The target is a superoxide dismutase copper/zinc binding domain-containing protein from Phytophthora.

Target sequence: MVRSFAALAATLAVASAQPSFVYKFDAANAGGVDGSIHIKYAGENSSTATITAALDFSRVNQSEIVAFDANCTSDVVTGWKWHIHTNWSSPQSSDSFKQCAKAATGLHYDPLRACGPVSEYNAEPECAAKIKSYACNPANYTADPLACEKGDLSGKFGAFKLGEDSTVAEQWTDDHFPLPSENTESWSIVLHAMCGQESRISCAHRTVEEAEVDQSTPVQQEAPVPAPGCGA

Starting binder sequence: QLSSDEAFEMLLLFLEAIIAIVEASKGDDDPFDKYDLADNFFDKVEEKNLTEEQKEELIRIFKENLPDYYEEYLRYKEKQ

Predicted starting complex, target first:
Amino acid sequence: MVRSFAALAATLAVASAQPSFVYKFDAANAGGVDGSIHIKYAGENSSTATITAALDFSRVNQSEIVAFDANCTSDVVTGWKWHIHTNWSSPQSSDSFKQCAKAATGLHYDPLRACGPVSEYNAEPECAAKIKSYACNPANYTADPLACEKGDLSGKFGAFKLGEDSTVAEQWTDDHFPLPSENTESWSIVLHAMCGQESRISCAHRTVEEAEVDQSTPVQQEAPVPAPGCGA
Amino acid sequence: QLSSDEAFEMLLLFLEAIIAIVEASKGDDDPFDKYDLADNFFDKVEEKNLTEEQKEELIRIFKENLPDYYEEYLRYKEKQ
């Protein structure tokens, strides 16, 4: 049994697709949050992804948060948790609290049953036994990828912490991110205010960016123009 | 599919976990969204194949162990 393809492996550059997905927050429909979270995979079958957050919270209305969540008594929210949730119903108008509610966005993506309190499996017997010992933080995630729900992004990477300009510009690489084949358009990313009951304030639906191929072709300037009017 | 008794035992385990987490999370260090826990519990009580007596018993245990949380949850649901 002889395979001859090994003789040519060193002479050909083969471009590979890097799947890329965007969660776009539009201030009018995302509780005042504007910007995006990008997920770019290292390859079509890779669990290695680069996550880039570029978000502006300056239009978030604190009075609306306090009116919605009576246990939130702060004048300003400076910390935000963020997770992949399992669902996205039809996008809705400017009512972000209803659009991001559990009925529309579901619970945390947790196929390996790390079993945080808001896991999609939290009612299953395995998770019910684990919930009270769930301890997802960057240090524990580094030591054991199963310490965190796959979708617990703020547990893995830290909550967003806002400075005086109310913006976030951060990037992470994760080697145990959900595979491209797991990543589905039915997901949402939900932002939770770290105030009161950590209510769901803002959320975004996934869109697909076309993979760019940069190794074997000349660069051509074509700006990707997302179609306006997709989603809420 | 779970029998009614199996579904009841599963949801009782979940409720015991909710009680433990809510009691441990009193104070500013709350690591979770309490209303999502309650909402999922009550959704599962309606979804699972339970008798009416079993549903009433689970709800009674919730109210008796977590009366303030139950009242807050009801107000939260009304705002949705």

All structures and effects reported here come from computational prediction rather than measurement.

## Design 1

With L37->V and K79->W, predicted binding weakens sharply. In the starting binder, L37 in helix 2 rests on target P117, and K79 in helix 4 hydrogen-bonds to the backbone of target A67 and F68. Valine shortens the first side chain and tryptophan removes the second's amine. No reliable pose emerges, and either edit could be responsible.

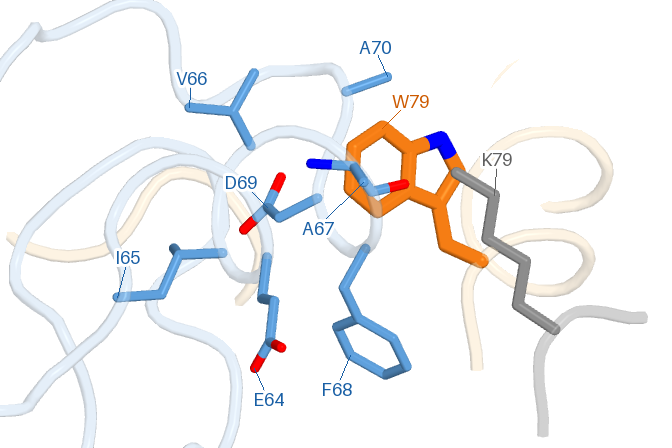
K79->W overlaid on the earlier pose near target A67 and F68, with the old side chain gray, the new one orange and target residues blue. Throughout, dashed lines are the polar contacts of just the one model drawn; the text counts only contacts that most of the models share.

## Design 2

F32->I and K34->G are expected to weaken the complex. Loop residue F32 lies against target P117, while K34 in helix 2 only grazes target Q197. The variant's placement is uncertain, so contacts cannot explain the decline.

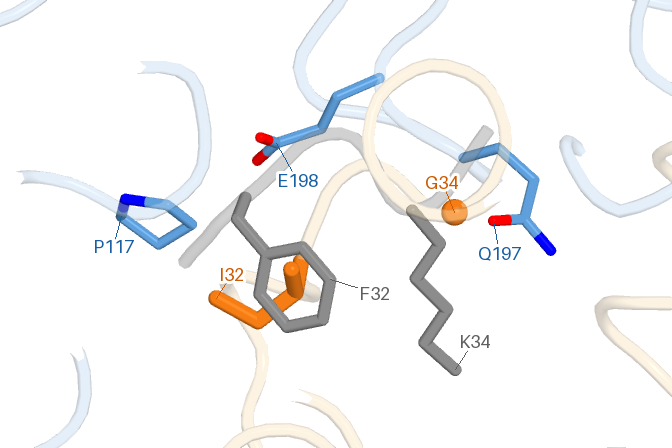
F32->I and K34->G near target P117, Q197 and E198.

## Design 3

F14->H and Q80->W greatly lower predicted affinity, leaving no dependable pose. F14 in helix 1 covers target N122, A123 and I131, whereas the terminal Q80 hardly reaches target A101. A smaller, more polar ring may suit the F14 patch poorly, though its effect is not isolated.

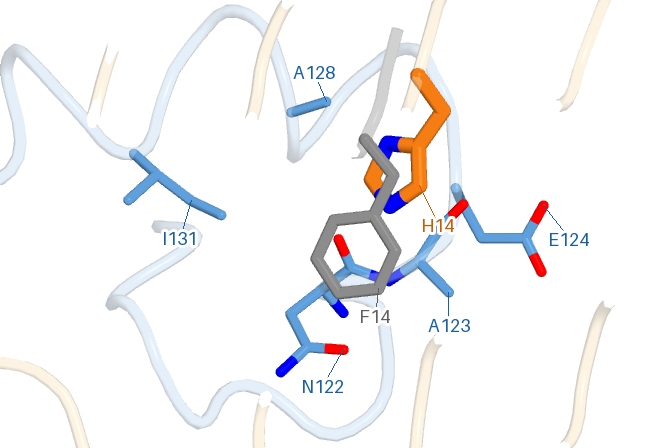
F14->H beside target N122, A123 and I131.

## Design 4

Following D33->P, the complex shows much stronger predicted binding, and the edit is carried forward. The loop aspartate only brushes the target, whereas proline packs against target V118 and E198. Binder P31 exchanges a backbone hydrogen bond to target K81 for contact with target M194 and C195, and binder F32 gains a backbone hydrogen bond to target G196. Proline probably stiffens the loop in a suitable shape while removing a negative charge near E198.

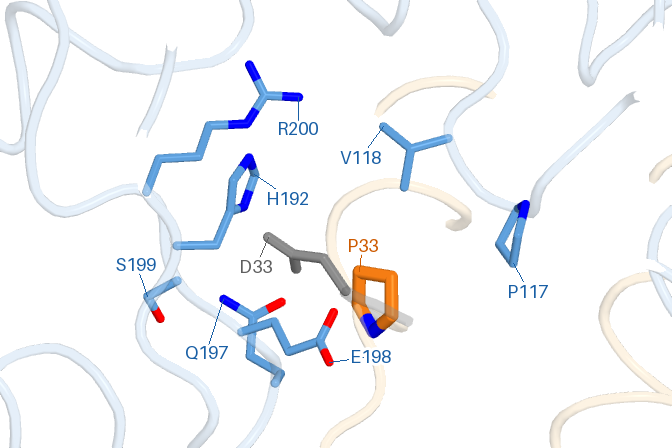
D33->P among target V118, E198 and R200.

## Design 5

The binder bearing F14->L and F32->K is predicted to fall far short of the best design so far. Both edits remove aromatic rings, one from target N122 and A123 and the other from target P117. Lost nonpolar surface is a plausible cause, but there is no trustworthy pose to confirm it.

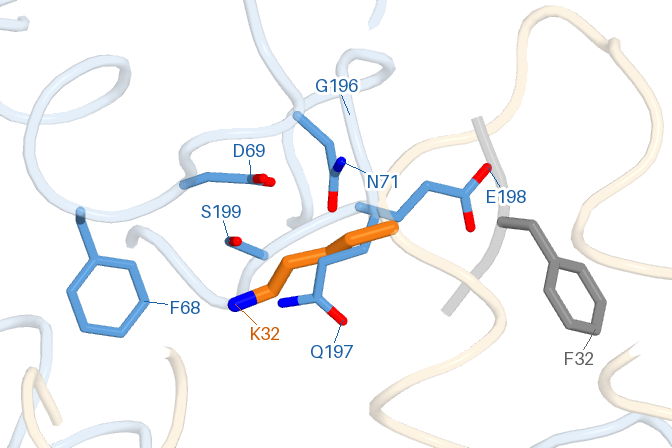
F32->K overlaid on the earlier pose near target G196 and Q197.

## Design 6

With Y35->L and D43->R, modelled binding drops steeply and the pose becomes uncertain. In helix 2, Y35 hydrogen-bonds to target N71 and lies on target Q197, while D43 forms a salt bridge with target K102. Leucine removes the ring, and arginine may repel K102; either could contribute.

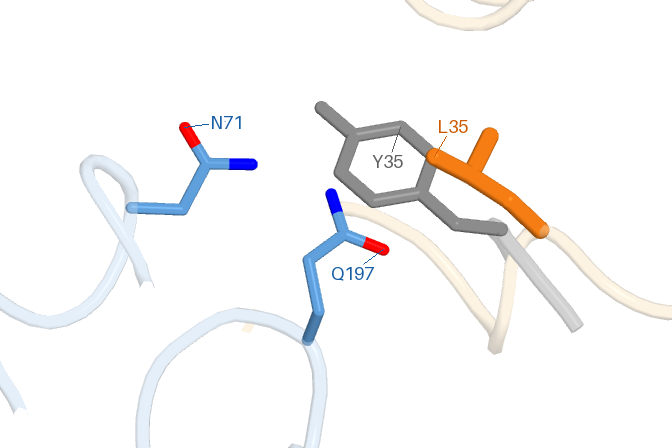
Y35->L beside target N71 and Q197.

## Design 7

M10->D and Y35->F are expected to strengthen the complex, and both are kept. Position 10 in helix 1 still contacts target P125, now joined by binder L13. F35 stays on target Q197 but lacks the hydrogen bond to target N71, which thus appears dispensable. Binder Y76 loses contact with target F68. These mixed changes do not clearly explain the gain.

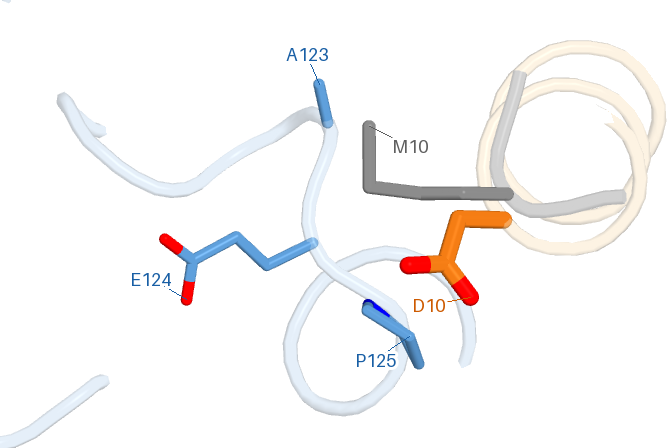
M10->D next to target E124 and P125.

## Design 8

P33->S and N40->D reduce predicted affinity. D40 in helix 2 keeps the hydrogen bond to target N122 and adds a salt bridge with target K102. However, S33 gives up proline's packing on target V118 and E198, the pose shifts, and binder P31 leaves target M194 and C195. A looser loop may outweigh the new charge pair.

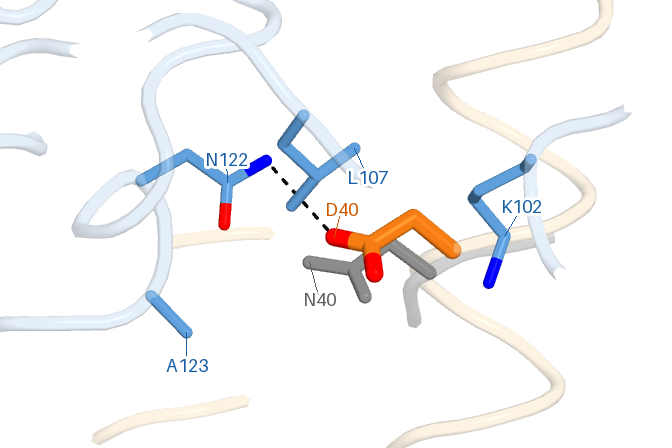
N40->D among target K102, L107 and N122.

## Design 9

Following D36->L and K79->H, the complex shows severely impaired predicted binding, with no settled pose. D36 in helix 2 sits on target V118 and forms a salt bridge with target R200, which leucine cannot do. Histidine may also be too short to keep K79's hydrogen bond to the backbone of target F68.

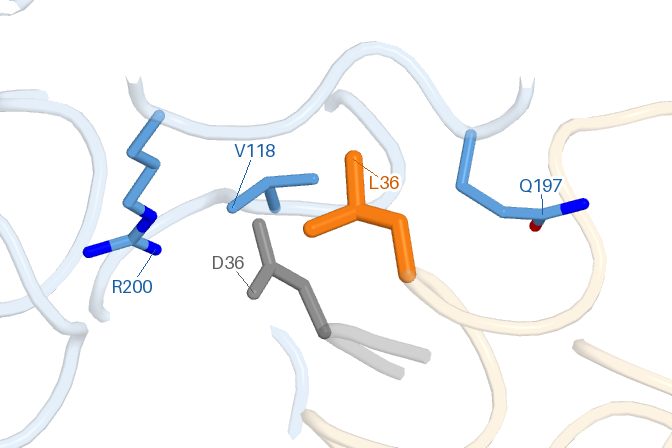
D36->L near target V118 and R200.

## Design 10

The binder bearing L37->D is predicted to perform far below the best design so far. Leucine packs against target P117, but aspartate scarcely meets it. The pose shifts, and binder P31 and F32 lose their hold on target M194, C195 and G196. This lone edit suggests that P117 needs a sizeable nonpolar partner, consistent with the design carrying L37->V.

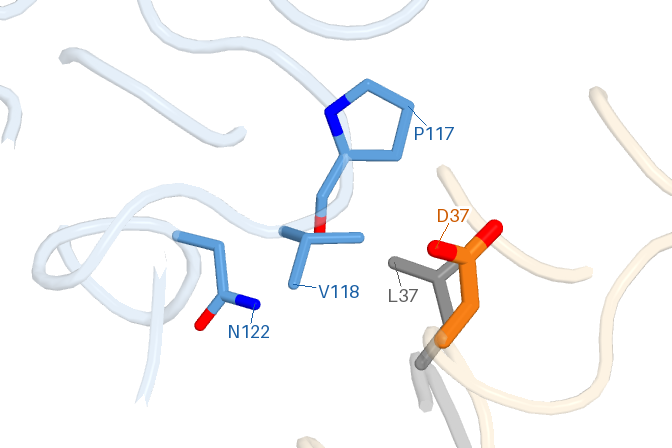
L37->D beside target P117 and V118.

## Design 11

With F35->K and K44->R, computed binding weakens greatly. K35 stays on target Q197, adds a backbone hydrogen bond to it, and reaches target F68 and S199. R44 in helix 2 stays on target A123 and gains a hydrogen bond to target N122. These additions do not explain the result, but the pose shifts, pulling binder L13 from target P125 and binder P31 from target M194.

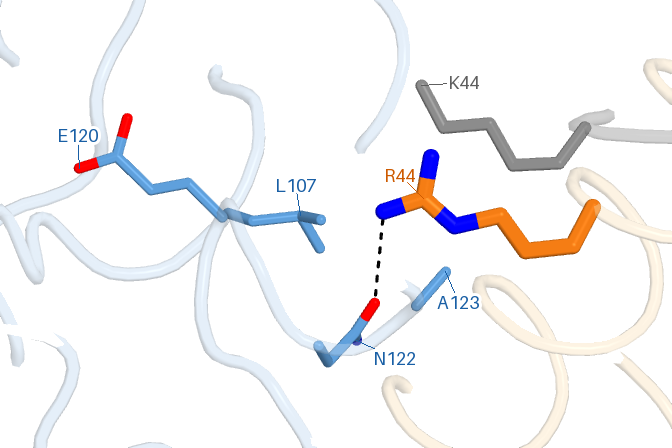
K44->R near target N122 and A123.

## Design 12

F32->V and E72->Q are expected to leave the complex about as strong, and neither is kept. V32 trades the backbone hydrogen bond with target G196 for one to target Q197, on which it also packs. Position 72 in helix 4 remains marginal to target N71. Binder K34 gains a salt bridge with target E198 while binder P31 leaves target M194, so gains and losses may cancel. A ring at position 32 seems unnecessary here.

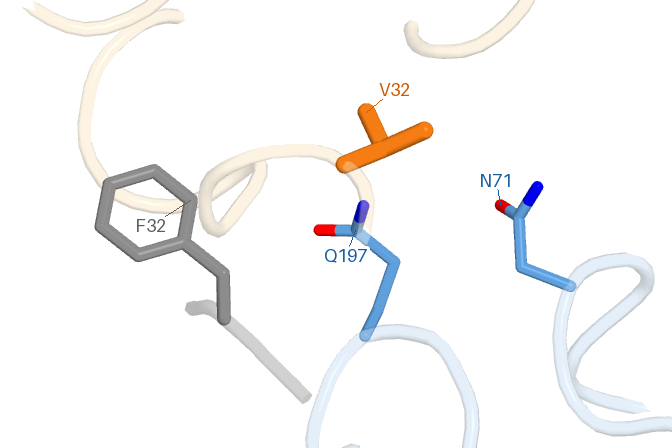
F32->V near target N71 and Q197, with the old binder overlaid on the new pose.

## Design 13

L13->M and F14->Q sharply reduce predicted affinity, and no credible pose results. In helix 1, L13 contacts target P125, and F14 spans target N122, A123 and I131. Methionine remains nonpolar, making glutamine the likelier cause, although the edits are not separated.

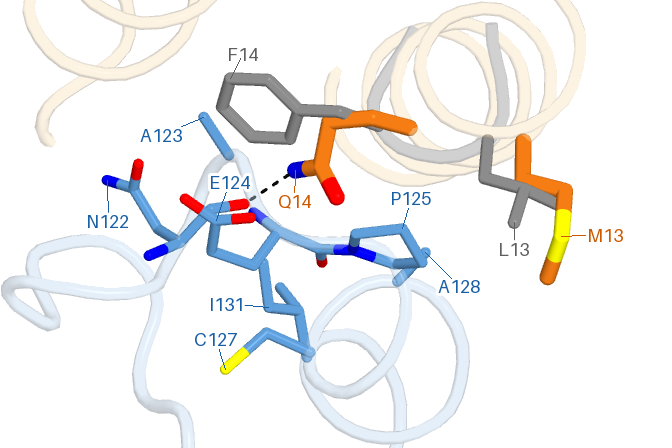
L13->M and F14->Q near target A123, P125 and I131.

## Design 14

Following K34->G and Y69->L, the complex shows improved predicted binding, and both edits are kept. G34 replaces lysine's packing on target Q197 with a backbone hydrogen bond. L69 in helix 4 lightly touches Q197, where tyrosine had no stable target contact. Binder L13, A17 and I21 gain contacts with target A128, I131 and P117, respectively, though I21 leaves target K132. Smaller side chains may let the binder seat better. K34->G also appeared in the weaker design 2, so its effect may depend on the surrounding edits.

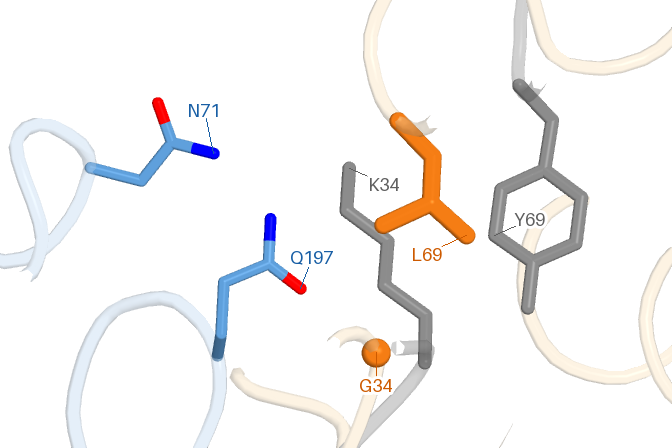
K34->G and Y69->L near target N71 and Q197.

## Design 15

The binder bearing G34->S and F35->W is predicted to perform like the best design so far, which stays unchanged. S34 preserves the backbone hydrogen bond to target Q197. W35 adds another and, like phenylalanine, packs on target D69 and Q197. Binder F14 and A17 lose contact with target I131, possibly offsetting that addition.

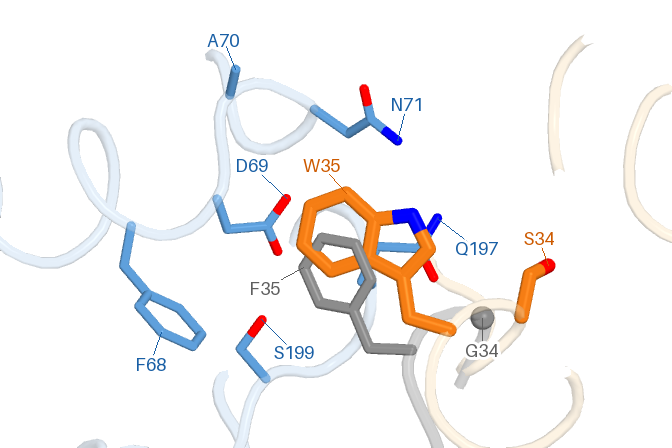
G34->S and F35->W beside target D69 and Q197.

## Design 16

With F14->T and D36->P, predicted binding falls steeply. T14 contacts target A123 and hydrogen-bonds to its backbone, but loses target N122 and I131. P36 remains on target V118 without the salt bridge to target R200, and the pose shifts. Both losses plausibly contribute.

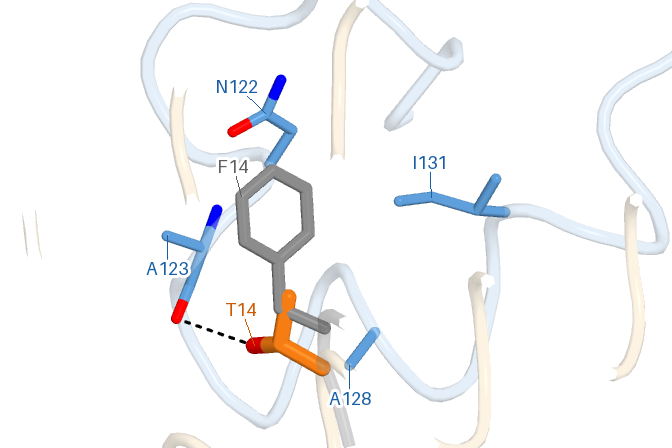
F14->T near target N122, A123 and I131.

## Overall best design

Design 14 is the best overall, combining M10->D, D33->P, K34->G, Y35->F and Y69->L. It has a confidently modelled interface and is predicted to bind far better than the starting binder.

Final binder sequence: QLSSDEAFEDLLLFLEAIIAIVEASKGDDDPFPGFDLADNFFDKVEEKNLTEEQKEELIRIFKENLPDLYEEYLRYKEKQ

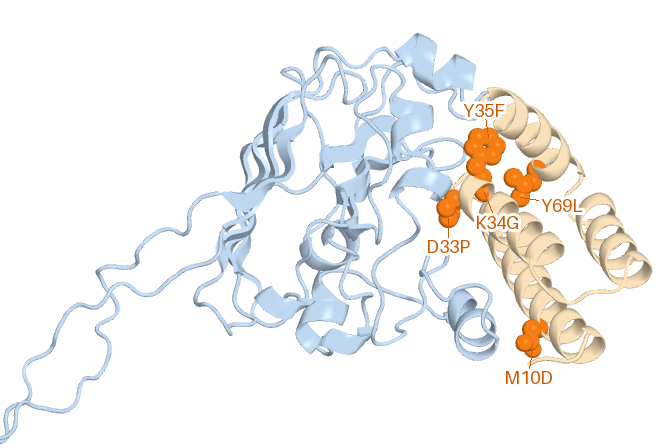
The final complex, with the target pale blue, the binder pale orange and side chains that differ from the start as orange spheres.

## What the target wants from a binder

The predictions favor nonpolar packing on the target surface formed by P117, A123, P125, A128 and I131, supplied by binder L13, F14, A17, I21 and L37. Aspartate at 37 is strongly disfavored. Every design replacing F14 also fares much worse, although each carries a second edit.

Against the target's M194 to E198 loop, the predictions favor proline at binder position 33, the only gain traced to one edit. They also favor a small residue at 34 and an aromatic ring at 35, where designs with leucine or lysine fare poorly.

The favored polar contacts pair binder D36 with target R200, binder D39 and D43 with target K102, binder N40 with target N122, and binder K79 with the backbone of target A67 and F68. Paired edits suggest avoiding the loss of charge at 36 or 79, or its reversal at 43. Added hydrogen bonds and salt bridges bring no predicted benefit in the designs whose pose shifts.